# Redesigning a minibinder for an anti-sigma F factor antagonist

The target is the anti-sigma F factor antagonist from Sporomusaceae.

Target sequence: MKISTHVRKEYLVIRAEGEFDVHAADEFKQTVDNALETCGARNLALSFKGVTFIDSSGVGAILSRYKRVQQLGGEVVVMNLQPQVARVLELSGLFRLLKVYQSEKQAFEGA

Starting binder: SDPNLSPSERREQKHEANRKFLDLAHELFLIILDKVEGKMTDEEIADVLLARMKSTPEEVKELIKEAKGMGEKEAMALIEKLRRMVQ

Modelled complex:
């Protein structure tokens, strides 16, 4: 899985592509932790436009970062979900905890 | 085992196994949530969801059987048990 980061408003934005499985989970967690330590943002935005698959390891990685961001008083949002990935996040219960947007424009521009 | 699965057949088998596990995990979560009348904090929800991701399908099936017979007090105790698994 390829991961890039940038800061927009008060969000650390993570853009990912590929398969979010056991092989990607530790890299994702480490990338998020390192970026949160170096930026002033306390909110996390997951832009998954290029993510084609996610399993329980990927869901667990998102949940563990959600817990850390909640301890910082921030929120976690997800965006650009492919239909099959959205279904996994729905079945895993993540939509009870995460705000879901169709695009970065919707998330950050109030639309 | 099946030594002759194509790449696309292996990918489909992986997706099917993932869906089957998520269906079980979803059932367990909904049973627990029903037993506590939807009264879970976001922290409790996150811990319960995380705990079932670390469980085997067999463990989840056993928890489903147990949870179906629980009252609210027992379901609250199960929530705390699951939370300890991820701490």
């Amino acid at each position: 899985m390829k991961i890039s980061t940038h800061v927009r408003k008060e969000y650390l934005v993570i853009r990912a592509e590929g398969e979010f499985d056991v092989h990607a989970a530790d890299e994702f967690k480490q990338t998020v932790d390192n970026a949160l330590e170096t930026c002033g943002a306390r909110n996390l935005a997951l832009s998954f436009k290029g993510v084609t698959f996610i399993d329980s390891s990927g869901v667990g990685a998102i949940l563990s970062r959600y817990k850390r961001v909640q301890q910082l008083g921030g929120e976690v949002v997800v965006m650009n979900l492919q239909p099959q990935v959205a279904r996994v996040l729905e079945l895993s219960g993540l939509f009870r905890l995460l705000k879901v947007y169709q695009s970065e424009k919707q998330a950050f521009e109030g639309a | 085992s099946d030594p002759n699965l194509s790449p696309s057949e292996r990918r489909e088998q992986k997706h099917e196994a993932n869906r089957k596990f998520l269906d079980l995990a979803h059932e367990l979560f909904l049973i627990i949530l029903d037993k506590v009348e939807g009264k879970m904090t976001d922290e409790e929800i996150a811990d319960v969801l995380l705990a079932r991701m670390k469980s085997t399908p067999e463990e989840v099936k056993e928890l489903i059987k147990e949870a179906k017979g629980m009252g609210e007090k027992e379901a609250m105790a199960l929530i705390e048990k699951l939370r300890r698994m991820v701490q």

Every structure and binding effect here is a computed prediction, not a laboratory measurement.

## Leucine 22 to glutamate, aspartate 23 to asparagine

Problem: On binder helix 1, Leu22 rests against target Val88, and Asp23 grazes target Leu91. If I introduce these replacements, does predicted binding go down?

Solution: Yes, it drops, so the starting binder remains the parent, the design that replacements are made on. Both positions keep their contacts, but glutamate probably pays for bringing a charge beside greasy Val88.

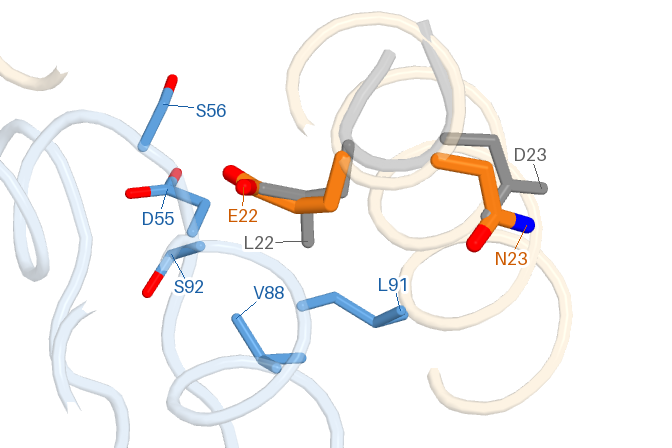
Leucine 22 to glutamate and aspartate 23 to asparagine, with old side chains gray, new ones orange, and target residues including Val88 and Leu91 blue. The close-ups each come from a single predicted structure, whose polar contacts are dashed; the description keeps to bonds found in a majority of the models.

## Lysine 14 to arginine, leucine 33 to tyrosine, alanine 46 to tryptophan

Problem: On helix 1, Lys14 forms salt bridges with target Glu19 and Asp21 and touches Phe53, while Leu33 grazes target Arg96. Ala46, on helix 2, meets target Tyr66. True or false: these replacements cost predicted binding.

Solution: True; much is lost, and the parent stays. No reliable bound structure emerges to explain why, though tryptophan may overfill alanine's space.

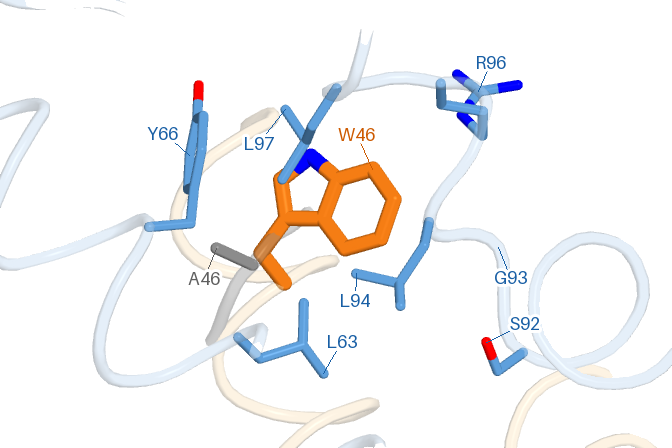
Alanine 46 to tryptophan, with target Leu63, Tyr66 and Leu97.

## Phenylalanine 21 to tyrosine, leucine 33 to arginine

Problem: Phe21, on helix 1, lies against target Ser56, and Leu33 just reaches target Arg96. Do the replacements help or hurt?

Solution: They hurt predicted binding badly and are dropped. The binder's placement becomes uncertain. A buried hydroxyl or repulsion between the arginines could be responsible.

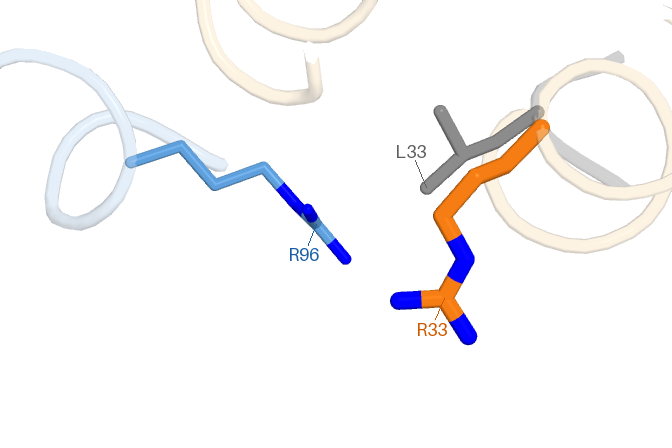
Leucine 33 to arginine, overlaid on the parent's pose beside target Arg96.

## Leucine 33 to methionine, aspartate 42 to lysine

Problem: Leu33 skims target Arg96, while Asp42, on helix 2, touches target Leu97. Does this design have better predicted affinity than the parent?

Solution: Yes, and it becomes the parent. The contacts are unchanged, so they don't explain the gain. Lysine's longer hydrocarbon stem may suit Leu97, but either replacement could be responsible.

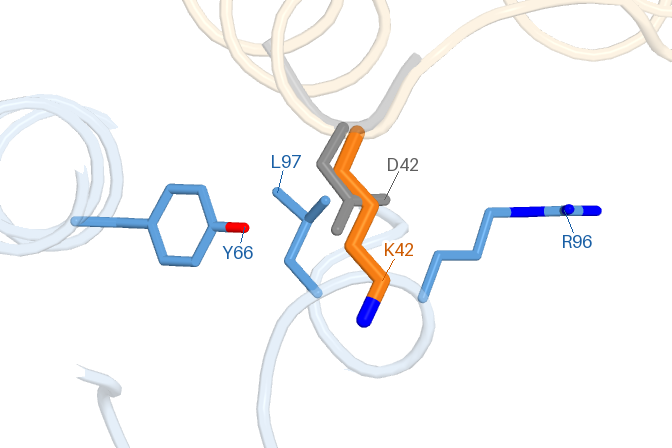
Aspartate 42 to lysine, with target Tyr66, Arg96 and Leu97.

## Phenylalanine 21 to isoleucine, methionine 53 to leucine

Problem: Phe21 and helix 2's Met53 both touch target Ser56, and Met53 also reaches target Val59. If I replace both, does modelled binding fall?

Solution: Yes, steeply, and the parent stands. Ile21 makes no lasting contact, and Leu53 keeps only Val59. The shorter, branched side chains apparently cannot reach Ser56.

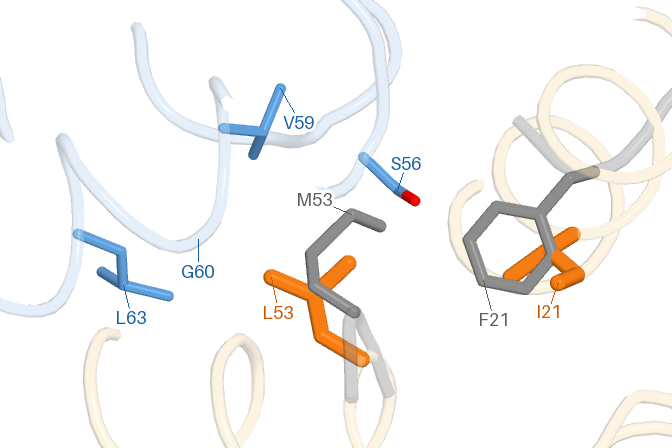
Methionine 53 to leucine and phenylalanine 21 to isoleucine, with target Ser56 and Val59.

## Arginine 11 to phenylalanine, leucine 50 to arginine

Problem: Arg11, on helix 1, has no regular target partner. Leu50, on helix 2, covers target Gly60, Leu63 and Ser64. True or false: this design loses predicted binding.

Solution: True, and heavily, so it is set aside. The complex is too uncertain to read, but a long, charged arginine plausibly fits poorly on leucine's largely nonpolar patch.

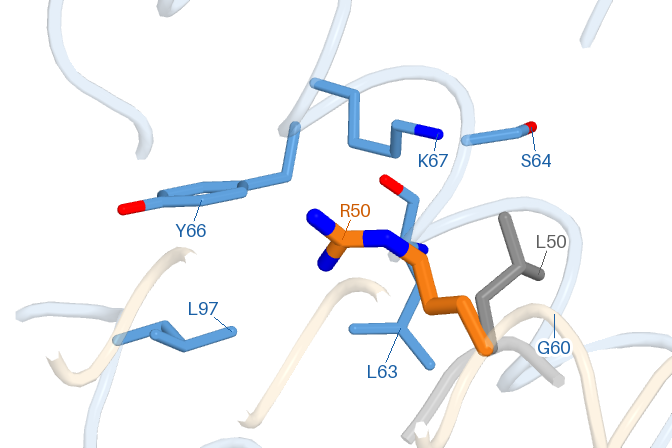
Leucine 50 to arginine, overlaid on the parent's pose near target Gly60, Leu63 and Ser64.

## Histidine 15 to serine, alanine 46 to proline, leucine 49 to phenylalanine

Problem: His15, on helix 1, leans on target Phe53. On helix 2, Ala46 meets target Tyr66, and Leu49 meets target Leu63 and Gly93. Does this combination help or hurt?

Solution: It hurts modelled binding greatly, and the parent stays. Pro46 adds target Lys67 and Phe49 adds target Leu97, but Ser15 hardly reaches Phe53, and binder Lys42 loses Leu97. Proline may also distort helix 2.

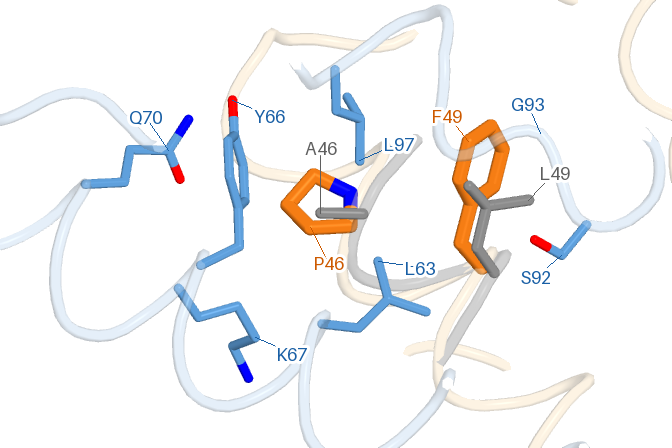
Leucine 49 to phenylalanine and alanine 46 to proline, with target Leu63, Tyr66 and Leu97.

## Leucine 22 to phenylalanine, leucine 30 to asparagine

Problem: Leu22 touches target Val88, while Leu30, also on helix 1, has no lasting contact. Does this design beat the parent's predicted affinity?

Solution: Yes, by a wide margin, making it the new parent. Phe22 spreads across target Asp55, Ser56, Val59, Val88, Leu91 and Ser92, while Asn30 stays unengaged. The ring probably fills space that leucine leaves empty, though it is not tested alone.

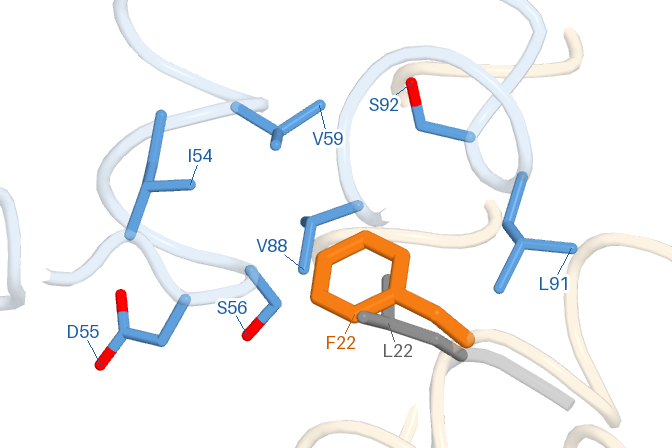
Leucine 22 to phenylalanine, with target Ser56, Val59, Val88 and Leu91.

## Phenylalanine 22 to valine, leucine 50 to tyrosine

Problem: Phe22 occupies that pocket around target Val88, and Leu50 covers target Gly60 and Leu63. If I make these replacements, does computed binding go down?

Solution: Yes, it drops, and the parent is kept. Val22 reaches only target Val88 and Leu91, and Tyr50 trades its partners for target Ser64. Both positions probably lose useful packing.

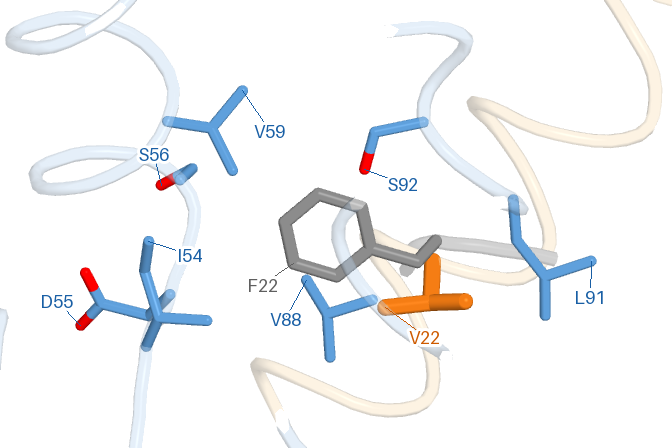
Phenylalanine 22 to valine, with target Val59, Val88 and Leu91.

## Asparagine 18 to tyrosine, aspartate 23 to valine, methionine 33 to arginine

Problem: Asn18, on helix 1, touches target Phe53 and Asp55 and hydrogen-bonds to the Ile54 backbone between them. Binder Asp23 and Met33 graze target Leu91 and Arg96, respectively. True or false: these replacements weaken predicted binding.

Solution: True, severely, so none is kept. Tyr18 retains only Asp55, Val23 still grazes Leu91, and Arg33 presses against Arg96. The lost hydrogen bond and neighboring positive charges are likely costs.

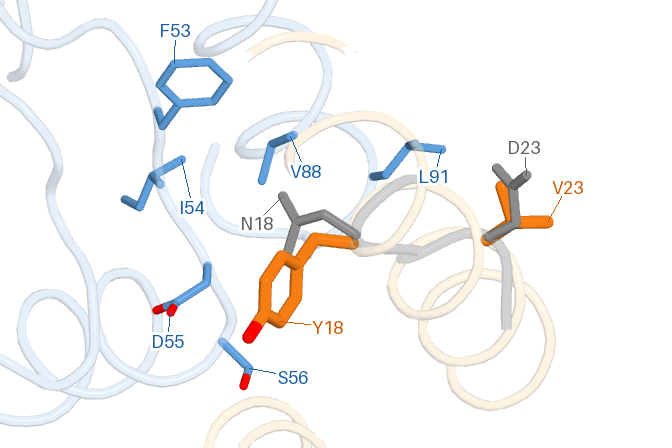
Asparagine 18 to tyrosine and aspartate 23 to valine, with target Phe53, Ile54, Asp55 and Leu91.

## Phenylalanines 21 and 22 to tyrosine, leucine 49 to asparagine

Problem: Phe21 touches target Ser56, Phe22 fills its pocket, and Leu49 meets target Leu63 and Gly93. Do more polar side chains help or hurt?

Solution: They hurt predicted binding sharply, and the parent stays. Tyr22 keeps its packing and hydrogen-bonds to the target backbone at Asp55 and Ser56, as binder Asn49 does at Ser92. However, Tyr21 only brushes Ser56, and leucine's packing disappears. The new bonds may not repay the cost of taking polar groups out of water.

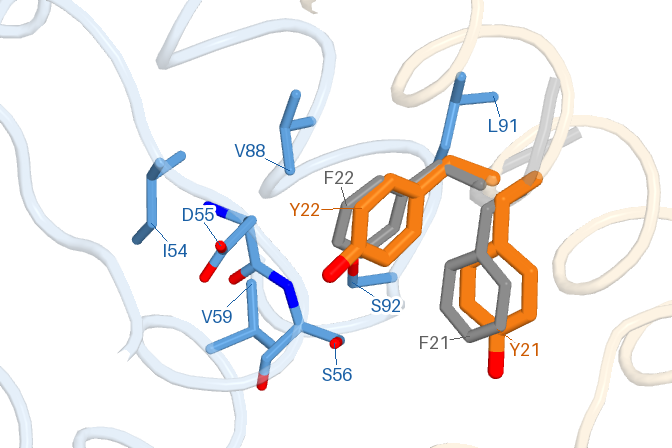
Phenylalanines 21 and 22 to tyrosine, with target Asp55, Ser56 and Val88.

## Histidine 26 to methionine, lysine 42 to phenylalanine

Problem: His26, on helix 1, rests on target Leu91 and hydrogen-bonds to its backbone. Lys42 touches target Leu97. Does this design improve on the parent's modelled affinity?

Solution: No, it is far poorer and is discarded. Without a dependable bound structure, contacts cannot explain the loss.

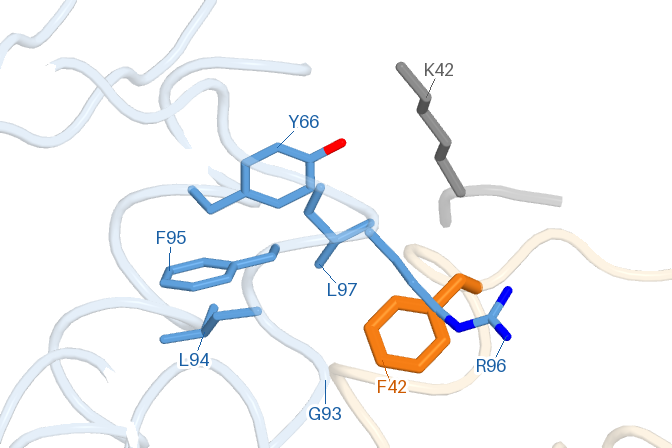
Lysine 42 to phenylalanine, overlaid on the parent's pose near target Tyr66 and Leu97.

## Asparagine 18 to leucine, phenylalanine 22 to methionine

Problem: Asn18 bonds to the backbone of target Ile54, and Phe22 sits in the adjoining pocket. If I replace both, does predicted binding decline?

Solution: Yes, and the parent remains. Leu18 touches target Phe53 and Asp55 without the hydrogen bond, while Met22 keeps only target Val88, Leu91 and Ser92. Either loss could matter.

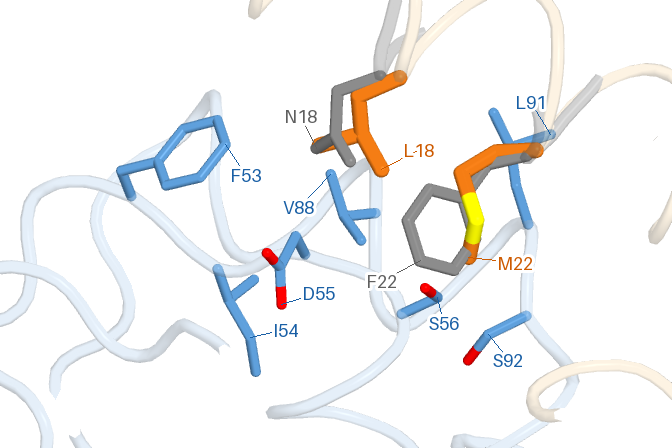
Phenylalanine 22 to methionine and asparagine 18 to leucine, with target Phe53, Ile54 and Val88.

## Phenylalanine 21 to methionine, phenylalanine 22 to histidine, aspartate 47 to tryptophan

Problem: Both binder rings touch target Ser56, and Asp47, on helix 2, forms a salt bridge with target Lys67. True or false: replacing them costs computed binding.

Solution: True; the loss is large, and the parent stays. No trustworthy pose results. Tryptophan cannot form the salt bridge, and histidine may be too polar for the pocket.

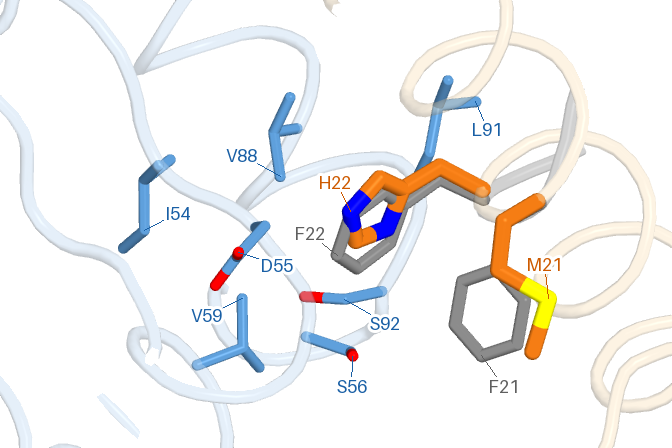
Phenylalanine 22 to histidine and phenylalanine 21 to methionine, with target Ser56 and Val88.

## Phenylalanine 21 to threonine, alanine 46 to tryptophan, aspartate 47 to glutamate

Problem: These binder residues meet target Ser56, Tyr66 and Lys67, respectively. Do the replacements help or hurt?

Solution: They hurt predicted binding greatly and are dropped. Glu47 keeps the salt bridge, but Thr21 disengages and Trp46 bonds to the backbone of target Ser92. The binder shifts, perhaps to accommodate tryptophan, and its His26, Phe29 and Lys42 lose their packing.

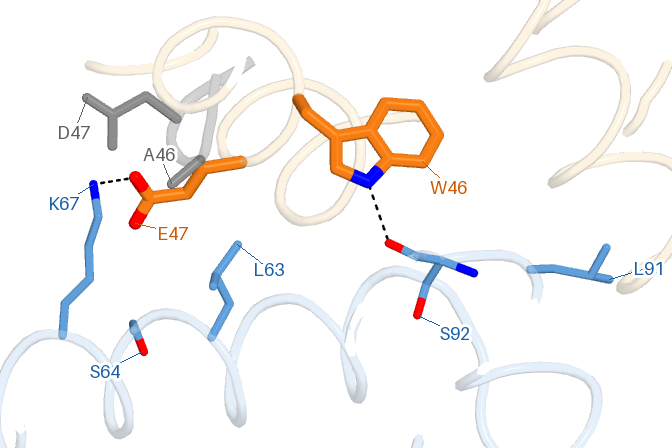
Alanine 46 to tryptophan and aspartate 47 to glutamate, with the parent overlaid on the new pose near target Lys67 and Ser92.

## Histidine 26 to aspartate, leucine 49 to serine, methionine 76 to arginine

Problem: His26 bonds to the backbone of target Leu91, and Leu49 covers target Leu63 and Gly93. Met76, on binder helix 4, has no lasting contact. Is this design's predicted affinity better than the parent's?

Solution: Yes, and it becomes the parent. Asp26 touches Leu91 without the hydrogen bond, and Arg76 stays unengaged. Ser49 keeps Leu63 and bonds to the backbone of target Ser92, while binder Ile45 gains target Arg96. Serine may benefit from making Asn49's bond without giving up Leu63, but no replacement is isolated.

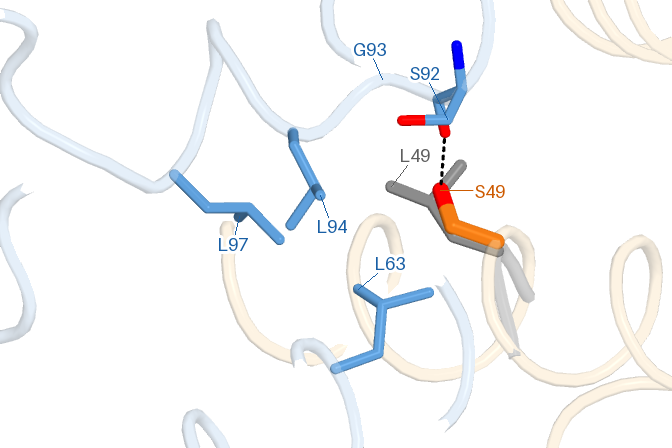
Leucine 49 to serine, with target Leu63, Ser92 and Gly93.

## Phenylalanine 21 to glutamate, phenylalanine 22 to tyrosine, isoleucine 45 to glutamate

Problem: Both rings lie against target Ser56, while Ile45, on helix 2, touches target Arg96 and Leu97. If I introduce these replacements, does modelled binding go down?

Solution: Yes, it plunges, and the parent stands. The binder cannot be placed reliably, possibly because charges now occupy sites of hydrophobic packing.

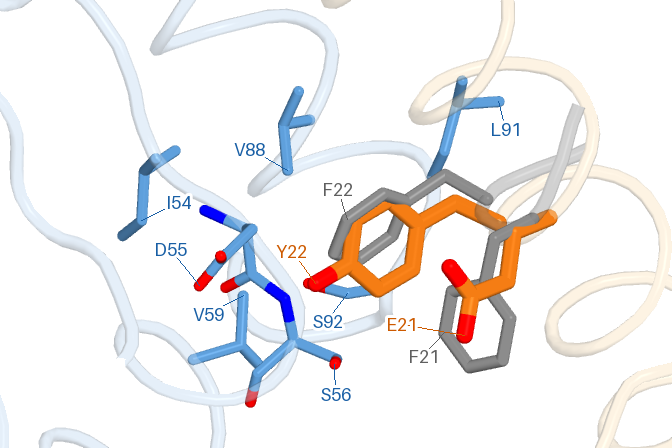
Phenylalanine 22 to tyrosine and phenylalanine 21 to glutamate, with target Ser56, Val59 and Val88.

## What this target wants

The best design carries leucine 22 to phenylalanine, histidine 26 to aspartate, leucine 30 to asparagine, leucine 33 to methionine, aspartate 42 to lysine, leucine 49 to serine and methionine 76 to arginine. Its predicted binding is far better than the starting binder's, and its interface is confidently modelled.

Best design: SDPNLSPSERREQKHEANRKFFDLADELFNIIMDKVEGKMTKEEIADVSLARMKSTPEEVKELIKEAKGMGEKEARALIEKLRRMVQ

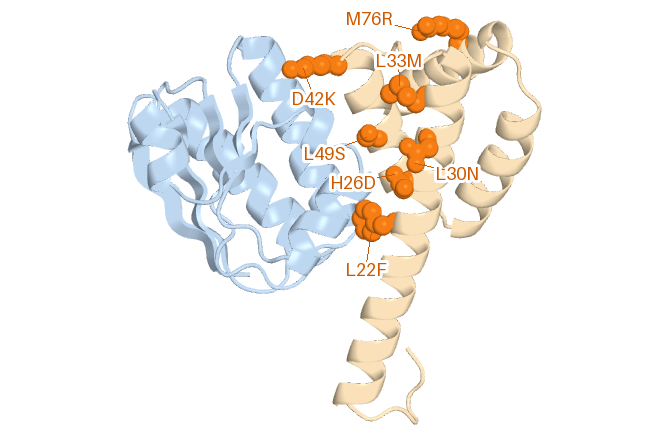
The whole complex, with the target pale blue, the binder pale orange, and side chains that differ from the start as orange spheres.

On binder helix 1, the predictions favor phenylalanine at 22, spanning the target pocket from Asp55 to Ser92. They also favor Phe21 against target Ser56, and Asn18 bonding to the target backbone. Binder Lys14 and His15 cover target Phe53, with Lys14 also pairing with target Glu19.

On helix 2, they favor hydrophobic Ile45, Leu50 and Met53, a small Ala46, and an acid at 47 facing target Lys67. Lysine at 42 and a small hydrogen-bonding serine at 49 both appear in improved designs.

Because every design combines replacements, these preferences are inferences. With that caution, the predictions argue against smaller or more polar side chains in place of Phe21 and Phe22, tryptophan or proline at 46, arginine or tyrosine at 50, and arginine at 33 beside target Arg96.